The target is the anti-anti-sigma factor from Natronocella acetinitrilica, and the binder is a small helical protein.

Target: MSRPTDTARLQAQADGHWLVTGALVLDTVPALWAERNRLLKPGQTVLDLQGVDRADSAGVALLVSLLREARTSQTSLEFANIPAQLRSLARVSGVDDLLPESRT
Starting binder: NEYEKDLKEVKKFLESLFEDTTEAKEIYVALIAVFDNDPEQLKLFKKLIKAVKKGDKKGVKKLIKEIRKKVKNYDFPEKLFKPLFDAIEEAID

Here is the predicted structure of the unmutated complex.
Amino acid sequence: MSRPTDTARLQAQADGHWLVTGALVLDTVPALWAERNRLLKPGQTVLDLQGVDRADSAGVALLVSLLREARTSQTSLEFANIPAQLRSLARVSGVDDLLPESRT
Amino acid sequence: NEYEKDLKEVKKFLESLFEDTTEAKEIYVALIAVFDNDPEQLKLFKKLIKAVKKGDKKGVKKLIKEIRKKVKNYDFPEKLFKPLFDAIEEAID
């Protein structure tokens, strides 16, 4: 569930490695989606979710949408450190088996 | 409960439209995000399912327009729905 003070941020860490921090909820997801071109370049990208402290179903929808876009952008997109809350939401939604995970 | 029952009906409907289970799952999660945040959209989507089952072409087009209008404020989920609306319009064509 979104709150008026919810924020989310996308930050480059190393070549191809990106950290997401904050909440992945309906109010924050559109801004992150708008930044997708920073992530979705040809090659390998890891989206690290260790900084995500809260998520709802919009957060799962964001991950799935990034995967769909990655297929057309020749991006090998993987996720790291998927929080338990987000994994549970993905499982309930039936998409947990679609989320490629990095060892990093 | 009734919300969970409705979501199962939506899931079955998506599975009837798409042979690719991956695409159906992706659209389903987008719909859950909308329904969790705007329960009135679930009511509209149930009416859409009924109109499709009846072959009511005019009703389907009207309901798609209404759903798109409301989802437009959520730019992100609306882009996920294009394959859904295309499949529905093909099914009633």
């Amino acid at each position: 569930m979104s709150r008026p003070t919810d924020t989310a941020r996308l930050q480059a860490q190393a070549d191809g490695h990106w950290l997401v921090t904050g909440a992945l909820v309906l109010d924050t997801v559109p801004a992150l989606w708008a930044e997708r071109n920073r992530l979705l370049k040809p090659g390998q990208t890891v989206l690290d979710l260790q900084g995500v402290d809260r998520a709802d179903s919009a957060g799962v929808a964001l991950l799935v949408s990034l995967l769909r876009e990655a297929r057309t952008s020749q991006t090998s997109l993987e996720f790291a450190n998927i929080p338990a809350q987000l994994r549970s939401l993905a499982r309930v939604s039936g998409v947990d088996d679609l989320l490629p995970e990095s060892r990093t | 409960n009734e919300y969970e029952k409705d979501l199962k009906e939506v899931k079955k409907f998506l599975e009837s439209l798409f042979e690719d289970t991956t695409e159906a799952k992706e659209i389903y999660v987008a719909l859950i995000a909308v329904f969790d945040n705007d329960p009135e959209q679930l009511k509209l989507f149930k009416k859409l399912i009924k109109a499709v089952k009846k072959g009511d072409k005019k009703g389907v087009k009207k309901l798609i327009k209404e759903i798109r209008k409301k989802v437009k404020n959520y730019d992100f989920p609306e882009k996920l729905f294009k394959p859904l609306f295309d499949a529905i319009e093909e099914a009633i064509d």

Every structure and every outcome below is computed, not measured: a mutation's effect is inferred from how favorably a structure prediction model rates the interface.

### Candidate 1: A33I, D36S, L80K

Three binder residues change at once. On helix 2, A33 lies against S57 and A58 of the target, and D36 hydrogen-bonds to S57. On helix 5, L80 rests against the target's R68.

Entry: A33I, D36S and L80K, binder against the target, a predicted large regression from the parent. The parent stays as it was.

The model cannot place this variant with confidence, so its new contacts can't be read. One plausible cost is L80K, which brings a positive charge toward the positive R68, but the three mutations are not separated here.

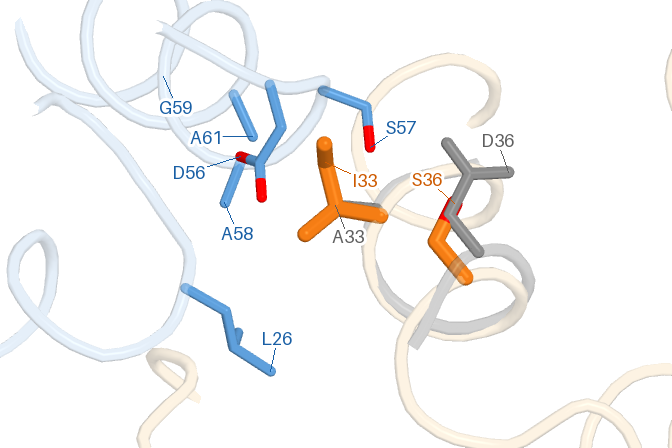
A33I and D36S, laid onto the earlier design's pose, with old side chains gray, new ones orange and target residues, including S57, A58 and A61, blue. Throughout, dashed lines are the polar contacts of just the one model drawn; the text goes by what most predictions agree on, which may be fewer bonds.

### Candidate 2: D75P, K79E

Both mutations are on helix 5. D75 makes no steady contact with the target. K79 sits near the target's R36, and both are positively charged.

A look at D75P with K79E gives this predicted call: the pair enhances binding. It becomes the parent.

P75 now rests against V29 and P30 of the target, while E79 only grazes R68. The neighboring F76 gives up its contacts with V29, W33 and L62. The likely gains are a nonpolar contact where there was none and the removal of a like-charge clash, though nothing here shows which matters more.

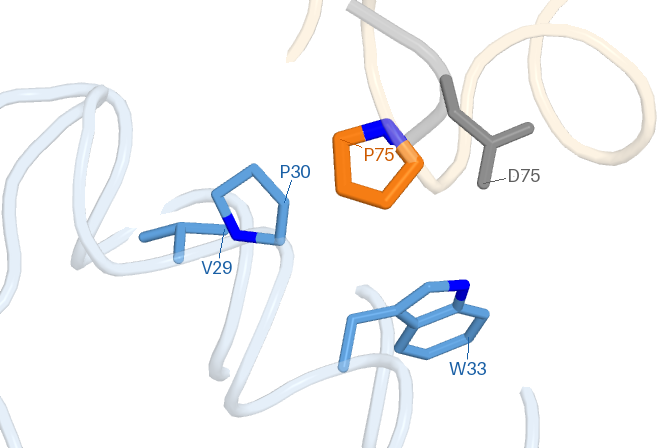
D75P beside the target's V29, P30 and W33.

### Candidate 3: A33R

This is a single mutation. A33, on helix 2, is a small residue lying against the target's S57 and A58.

Seemingly, the A33R variant's predicted affinity for the target is far lower than the parent's. The mutation is dropped.

No reliable placement comes back from the model, so there are no new contacts to describe. Because A33R is tested alone, the predicted loss belongs to it. Arginine is long and charged, and it is probably too bulky for a spot where alanine sits directly against small target residues.

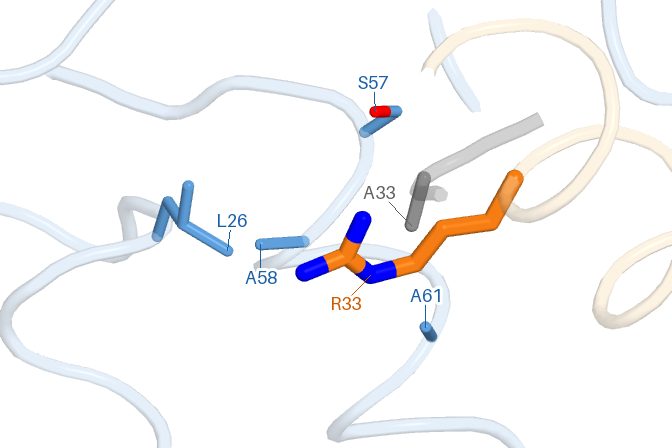
A33R beside the target's L26, S57, A58 and A61.

### Candidate 4: E23P, F76Y

E23, on helix 2, forms a salt bridge with the target's R68. F76, on helix 5, now touches only A61.

Entry: E23P with F76Y, binder against the target, a predicted regression from the parent. The parent is unchanged.

P23 has no steady contact with the target, and nearby T22 loses its hold on L98. Y76 still sits against A61, much as F76 did. The lost salt bridge is a reasonable suspect, since proline carries no charge to offer R68, but the two mutations come together and neither can be blamed outright.

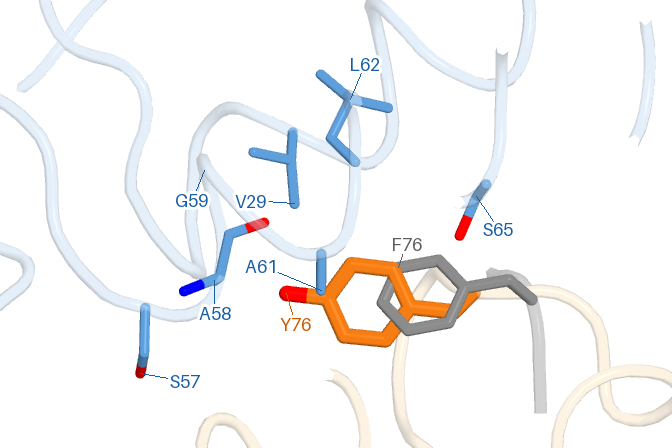
F76Y beside target residues including V29, A61, L62 and S65.

### Candidate 5: P83M

P83 is near the end of helix 5, where it makes only slight contact with the target's R68. It is the only residue that changes.

A look at P83M alone gives this predicted call: it enhances binding. The mutation is carried forward.

M83 also makes only slight contact with R68, and the salt bridge between E23 and R68 is lost. On contacts alone this should look no better, so they don't explain the gain. What can be said is that the predicted benefit belongs to P83M, because nothing else changes.

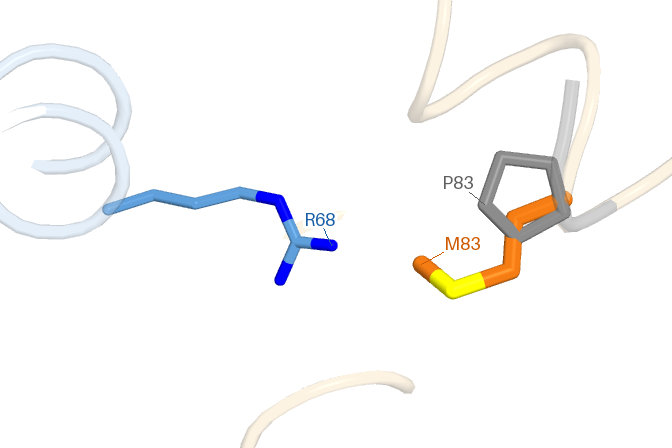
P83M beside the target's R68.

### Candidate 6: D36E, P75T, F76T

D36 hydrogen-bonds to the target's S57. On helix 5, P75 rests against P30 and F76 against A61.

Seemingly, the affinity of the D36E, P75T, F76T variant is predicted to be far lower than the parent's. None of the three is kept.

E36 keeps the hydrogen bond to S57, so that contact survives the longer side chain. T75 and T76, however, have no steady contact with the target. Losing both helix 5 contacts at once is the likeliest cost, although the share of each mutation is unknown.

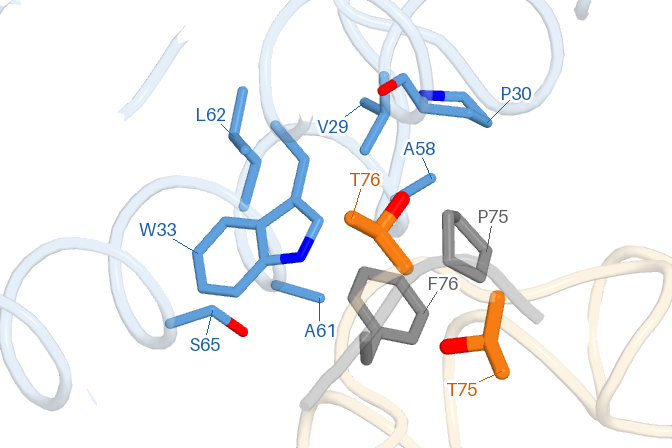
P75T and F76T beside target residues including P30, W33, A61 and S65.

### Candidate 7: E23D, K25R, D36K

All three mutations are on helix 2. In the parent, E23 only brushes R68. K25 forms a salt bridge with the target's D97 and lies against L98. D36 hydrogen-bonds to S57.

Entry: E23D, K25R and D36K, binder against the target, a predicted regression from the parent. The parent stands.

Two of the changes look helpful on paper. D23 forms a salt bridge with R68, and R25 keeps both of K25's contacts while its side chain adds a hydrogen bond to the backbone of G94. K36, though, comes only marginally near S57. The lost hydrogen bond there may outweigh the gains, but the trial does not isolate it.

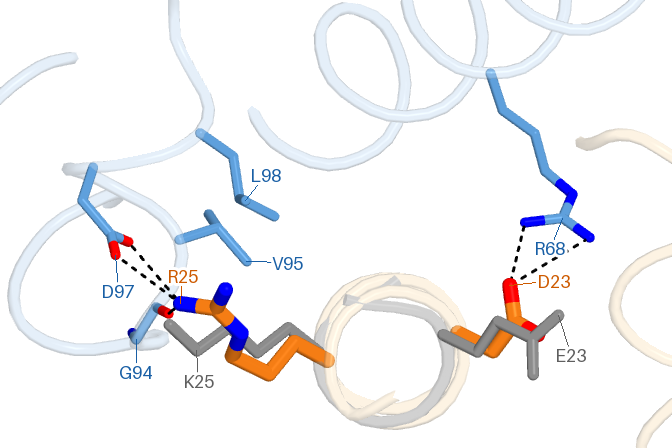
K25R and E23D beside the target's R68, G94, V95, D97 and L98.

### Candidate 8: E23W, P75V

E23 has only a glancing contact with R68, while P75 rests against the target's P30.

A look at E23W with P75V gives this predicted call: the pair strongly reduces binding. Both mutations are dropped.

W23 lies against R68, and K25 gains a contact with V95, but V75 loses the contact with P30. Tryptophan also removes a negative charge close to a positive residue, which may hurt. Even so, the contacts don't fully account for so large a predicted drop.

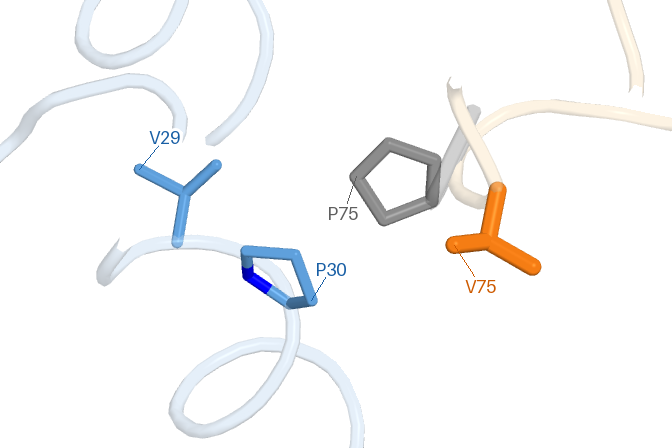
P75V beside the target's V29 and P30.

### Candidate 9: K25G, E26I, F76W

K25 pairs with D97 and touches L98. E26 sits against V64 and R68 and forms salt bridges with R68 and R71. F76 lies against A61.

Seemingly, this triple variant's affinity is predicted to be far lower than the parent's. The parent remains in place.

G25 has little more than a brush with V95. I26 keeps its contacts with V64 and R68 but has no charge to pair with the arginines. W76 still touches A61, and E23 regains its salt bridge with R68. The probable cost is the loss of charge pairing at both 25 and 26, which one recovered salt bridge does not make up for.

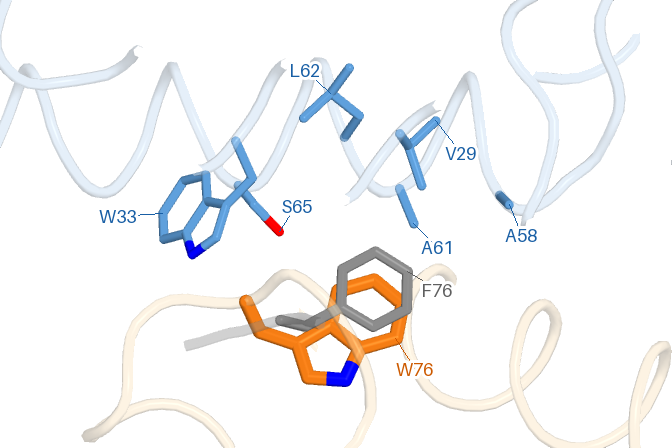
F76W beside target residues including V29, W33, A61 and S65.

### Candidate 10: E26K

This is a single mutation at the middle of the charged patch. E26 touches V64 and R68 and forms salt bridges with both R68 and R71 of the target.

Entry: E26K, binder against the target, a predicted large regression from the parent. It is not kept.

The model finds no placement it trusts. The likely reason is simple: lysine puts a positive charge where two target arginines already sit, so attraction turns into repulsion. With nothing else changed, the predicted loss belongs to E26K.

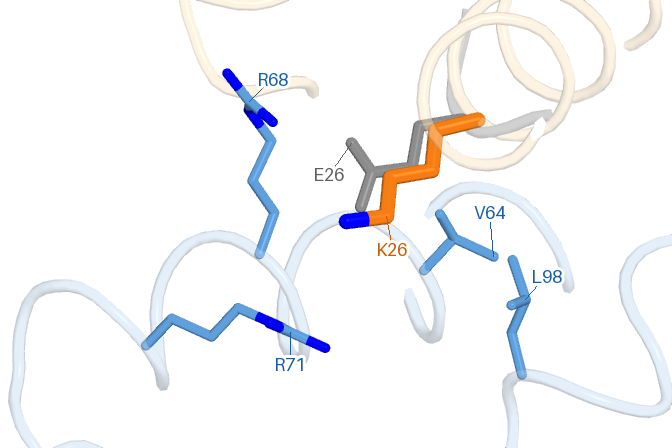
E26K beside the target's V64, R68, R71 and L98.

### Candidate 11: E26Y, I32V, P75M

E26 has the contacts just described. I32, on helix 2, lies against the target's S93, and P75 against P30.

A look at E26Y, I32V and P75M together gives this predicted call: they do essentially nothing to binding. The parent is retained.

Y26 keeps the contacts with V64 and R68 but not the salt bridges. V32 loses S93 and only skims S57, and M75 has no steady contact. In return, E23 forms a salt bridge with R68 and F76 reaches P30. These gains may roughly balance the losses.

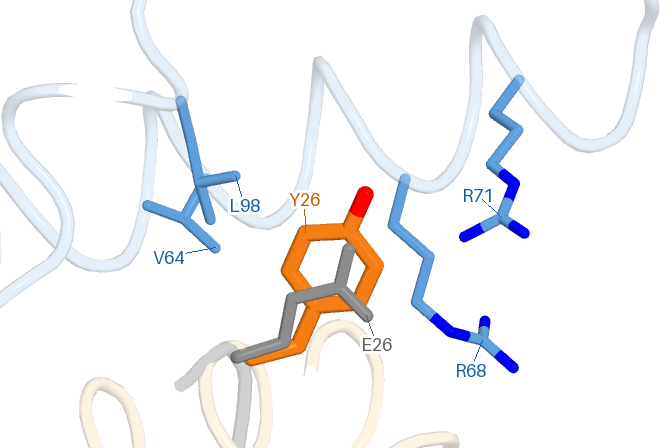
E26Y beside the target's V64, R68, R71 and L98.

### Candidate 12: E23F, E26N

Both mutations remove a negative charge from helix 2. E23 is only loosely in touch with R68, while E26 pairs with R68 and R71 and rests against V64.

Seemingly, the E23F, E26N variant's predicted affinity is far lower than the parent's. Neither mutation is adopted.

The pose is too uncertain to read new contacts from. Phenylalanine and asparagine are both uncharged, so nothing at these two positions can answer the target's arginines, and that is the probable problem.

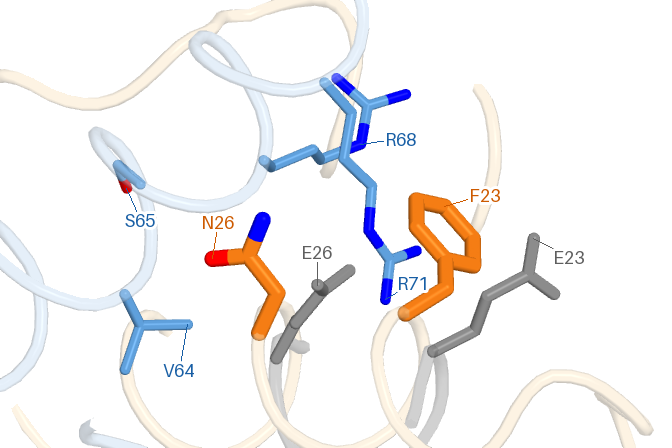
E26N and E23F beside the target's V64, S65, R68 and R71.

### Candidate 13: Y74T, E79R, L80K

Y74, in the loop before helix 5, lies against the target's L26. E79 barely reaches R68, and L80 rests against R68.

Entry: Y74T, E79R and L80K, binder against the target, a predicted large regression from the parent. The parent holds.

Again the variant cannot be placed confidently. Two of the mutations add positive charge near R68, so repulsion is a fair inference, though the part played by Y74T stays unknown.

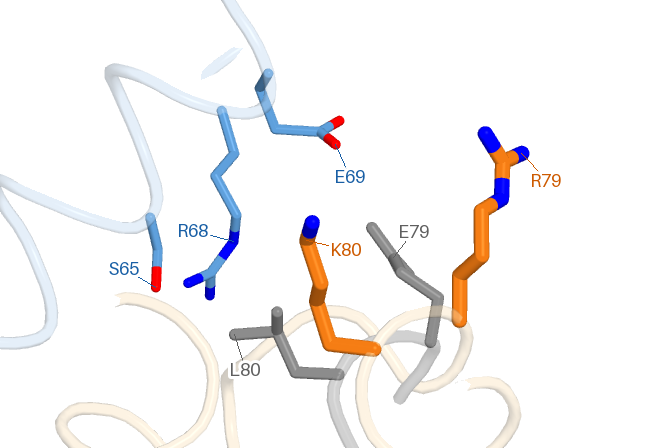
L80K and E79R beside the target's S65, R68 and E69.

### Candidate 14: L80I

Only L80 changes here, and it rests against the target's R68.

A look at L80I gives this predicted call: it does next to nothing to binding. The parent keeps its leucine.

I80 makes the same contact with R68. Leucine and isoleucine are nonpolar and equal in size, which probably explains why the swap goes unnoticed.

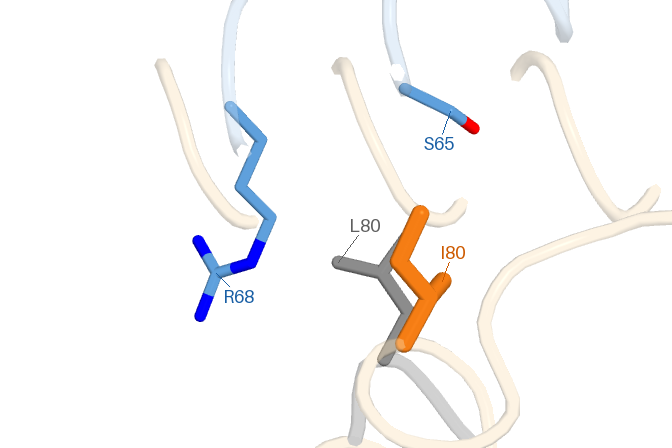
L80I beside the target's S65 and R68.

### Candidate 15: N73K, F76A, L84F

F76 lies against A61. N73, on helix 4, and L84, on helix 5, make no steady contact with the target.

Seemingly, the N73K, F76A, L84F variant's predicted affinity is higher than the parent's. All three mutations go forward.

K73 and F84 still touch nothing steadily. A76 lies against W33 and L62, and its backbone hydrogen-bonds to S65. A smaller side chain may let the helix itself come closer to the target here, but the other two mutations could also contribute.

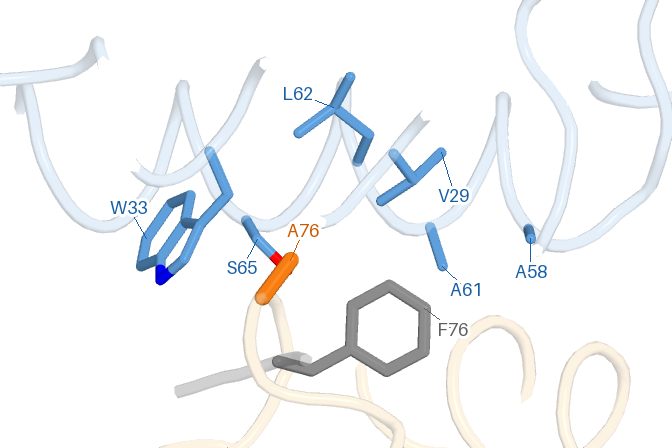
F76A beside target residues including V29, W33, A61, L62 and S65.

### Candidate 16: I32L, Y74V, P77V

I32 sits against S93 and Y74 against L26. P77, on helix 5, makes slight contact with S65.

Entry: I32L, Y74V and P77V, binder against the target, a predicted improvement on the parent. The trio is carried forward.

L32 keeps S93, V74 only grazes L26, and V77 lightly touches A61 and S65. Elsewhere, A33 loses S57, A76 loses L62, and P75 loses a backbone hydrogen bond to W33. The contacts, on balance fewer, don't explain the gain.

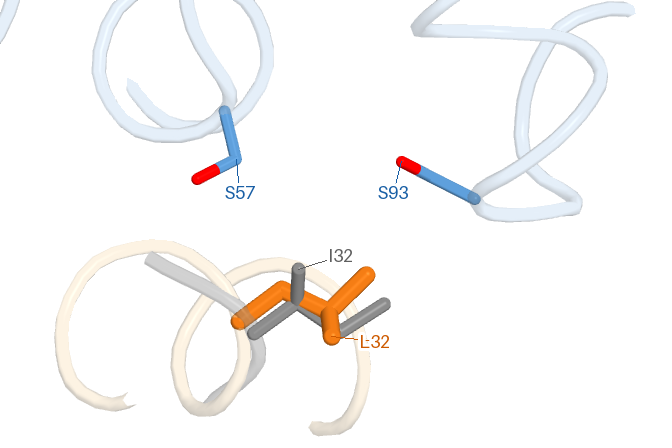
I32L beside the target's S57 and S93.

### What this target wants from a binder

The last candidate is the best overall, and it is predicted to be far better than the starting design, with a confidently modelled interface.

Final binder: NEYEKDLKEVKKFLESLFEDTTEAKEIYVALLAVFDNDPEQLKLFKKLIKAVKKGDKKGVKKLIKEIRKKVKKVPAVEELFKMFFDAIEEAID

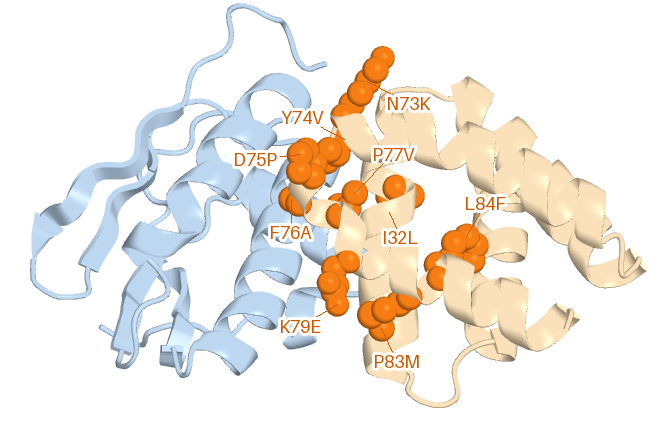
The whole final complex, with the target pale blue, the binder pale orange and the side chains that differ from the start shown as orange spheres.

The predictions favor a helix 2 that matches the target's charges. Position 26 faces R68 and R71 and suits glutamate; lysine fails there on its own, and tyrosine is tolerated only in company. Position 25 suits a positive residue that can pair with D97. At 23 no replacement helps, but all were tested in combination, and the E23 salt bridge comes and goes.

Position 33 needs to stay small, against S57 and A58. Position 36 seems to want an acid that can hydrogen-bond to S57, though it was never tested alone. V29, never changed, fills a nonpolar pocket formed by V60, A61, V64, S93 and V95. Position 32 accepts nonpolar side chains, with leucine in the best design.

On helix 5, position 80 should be nonpolar against R68, and lysine is best avoided. Methionine suits 83. Proline at 75 and alanine at 76 both arrive in favorable combinations, so their individual worth is less certain. Above all, the predictions advise against adding positive charge near R68 and R71, or bulk at 33.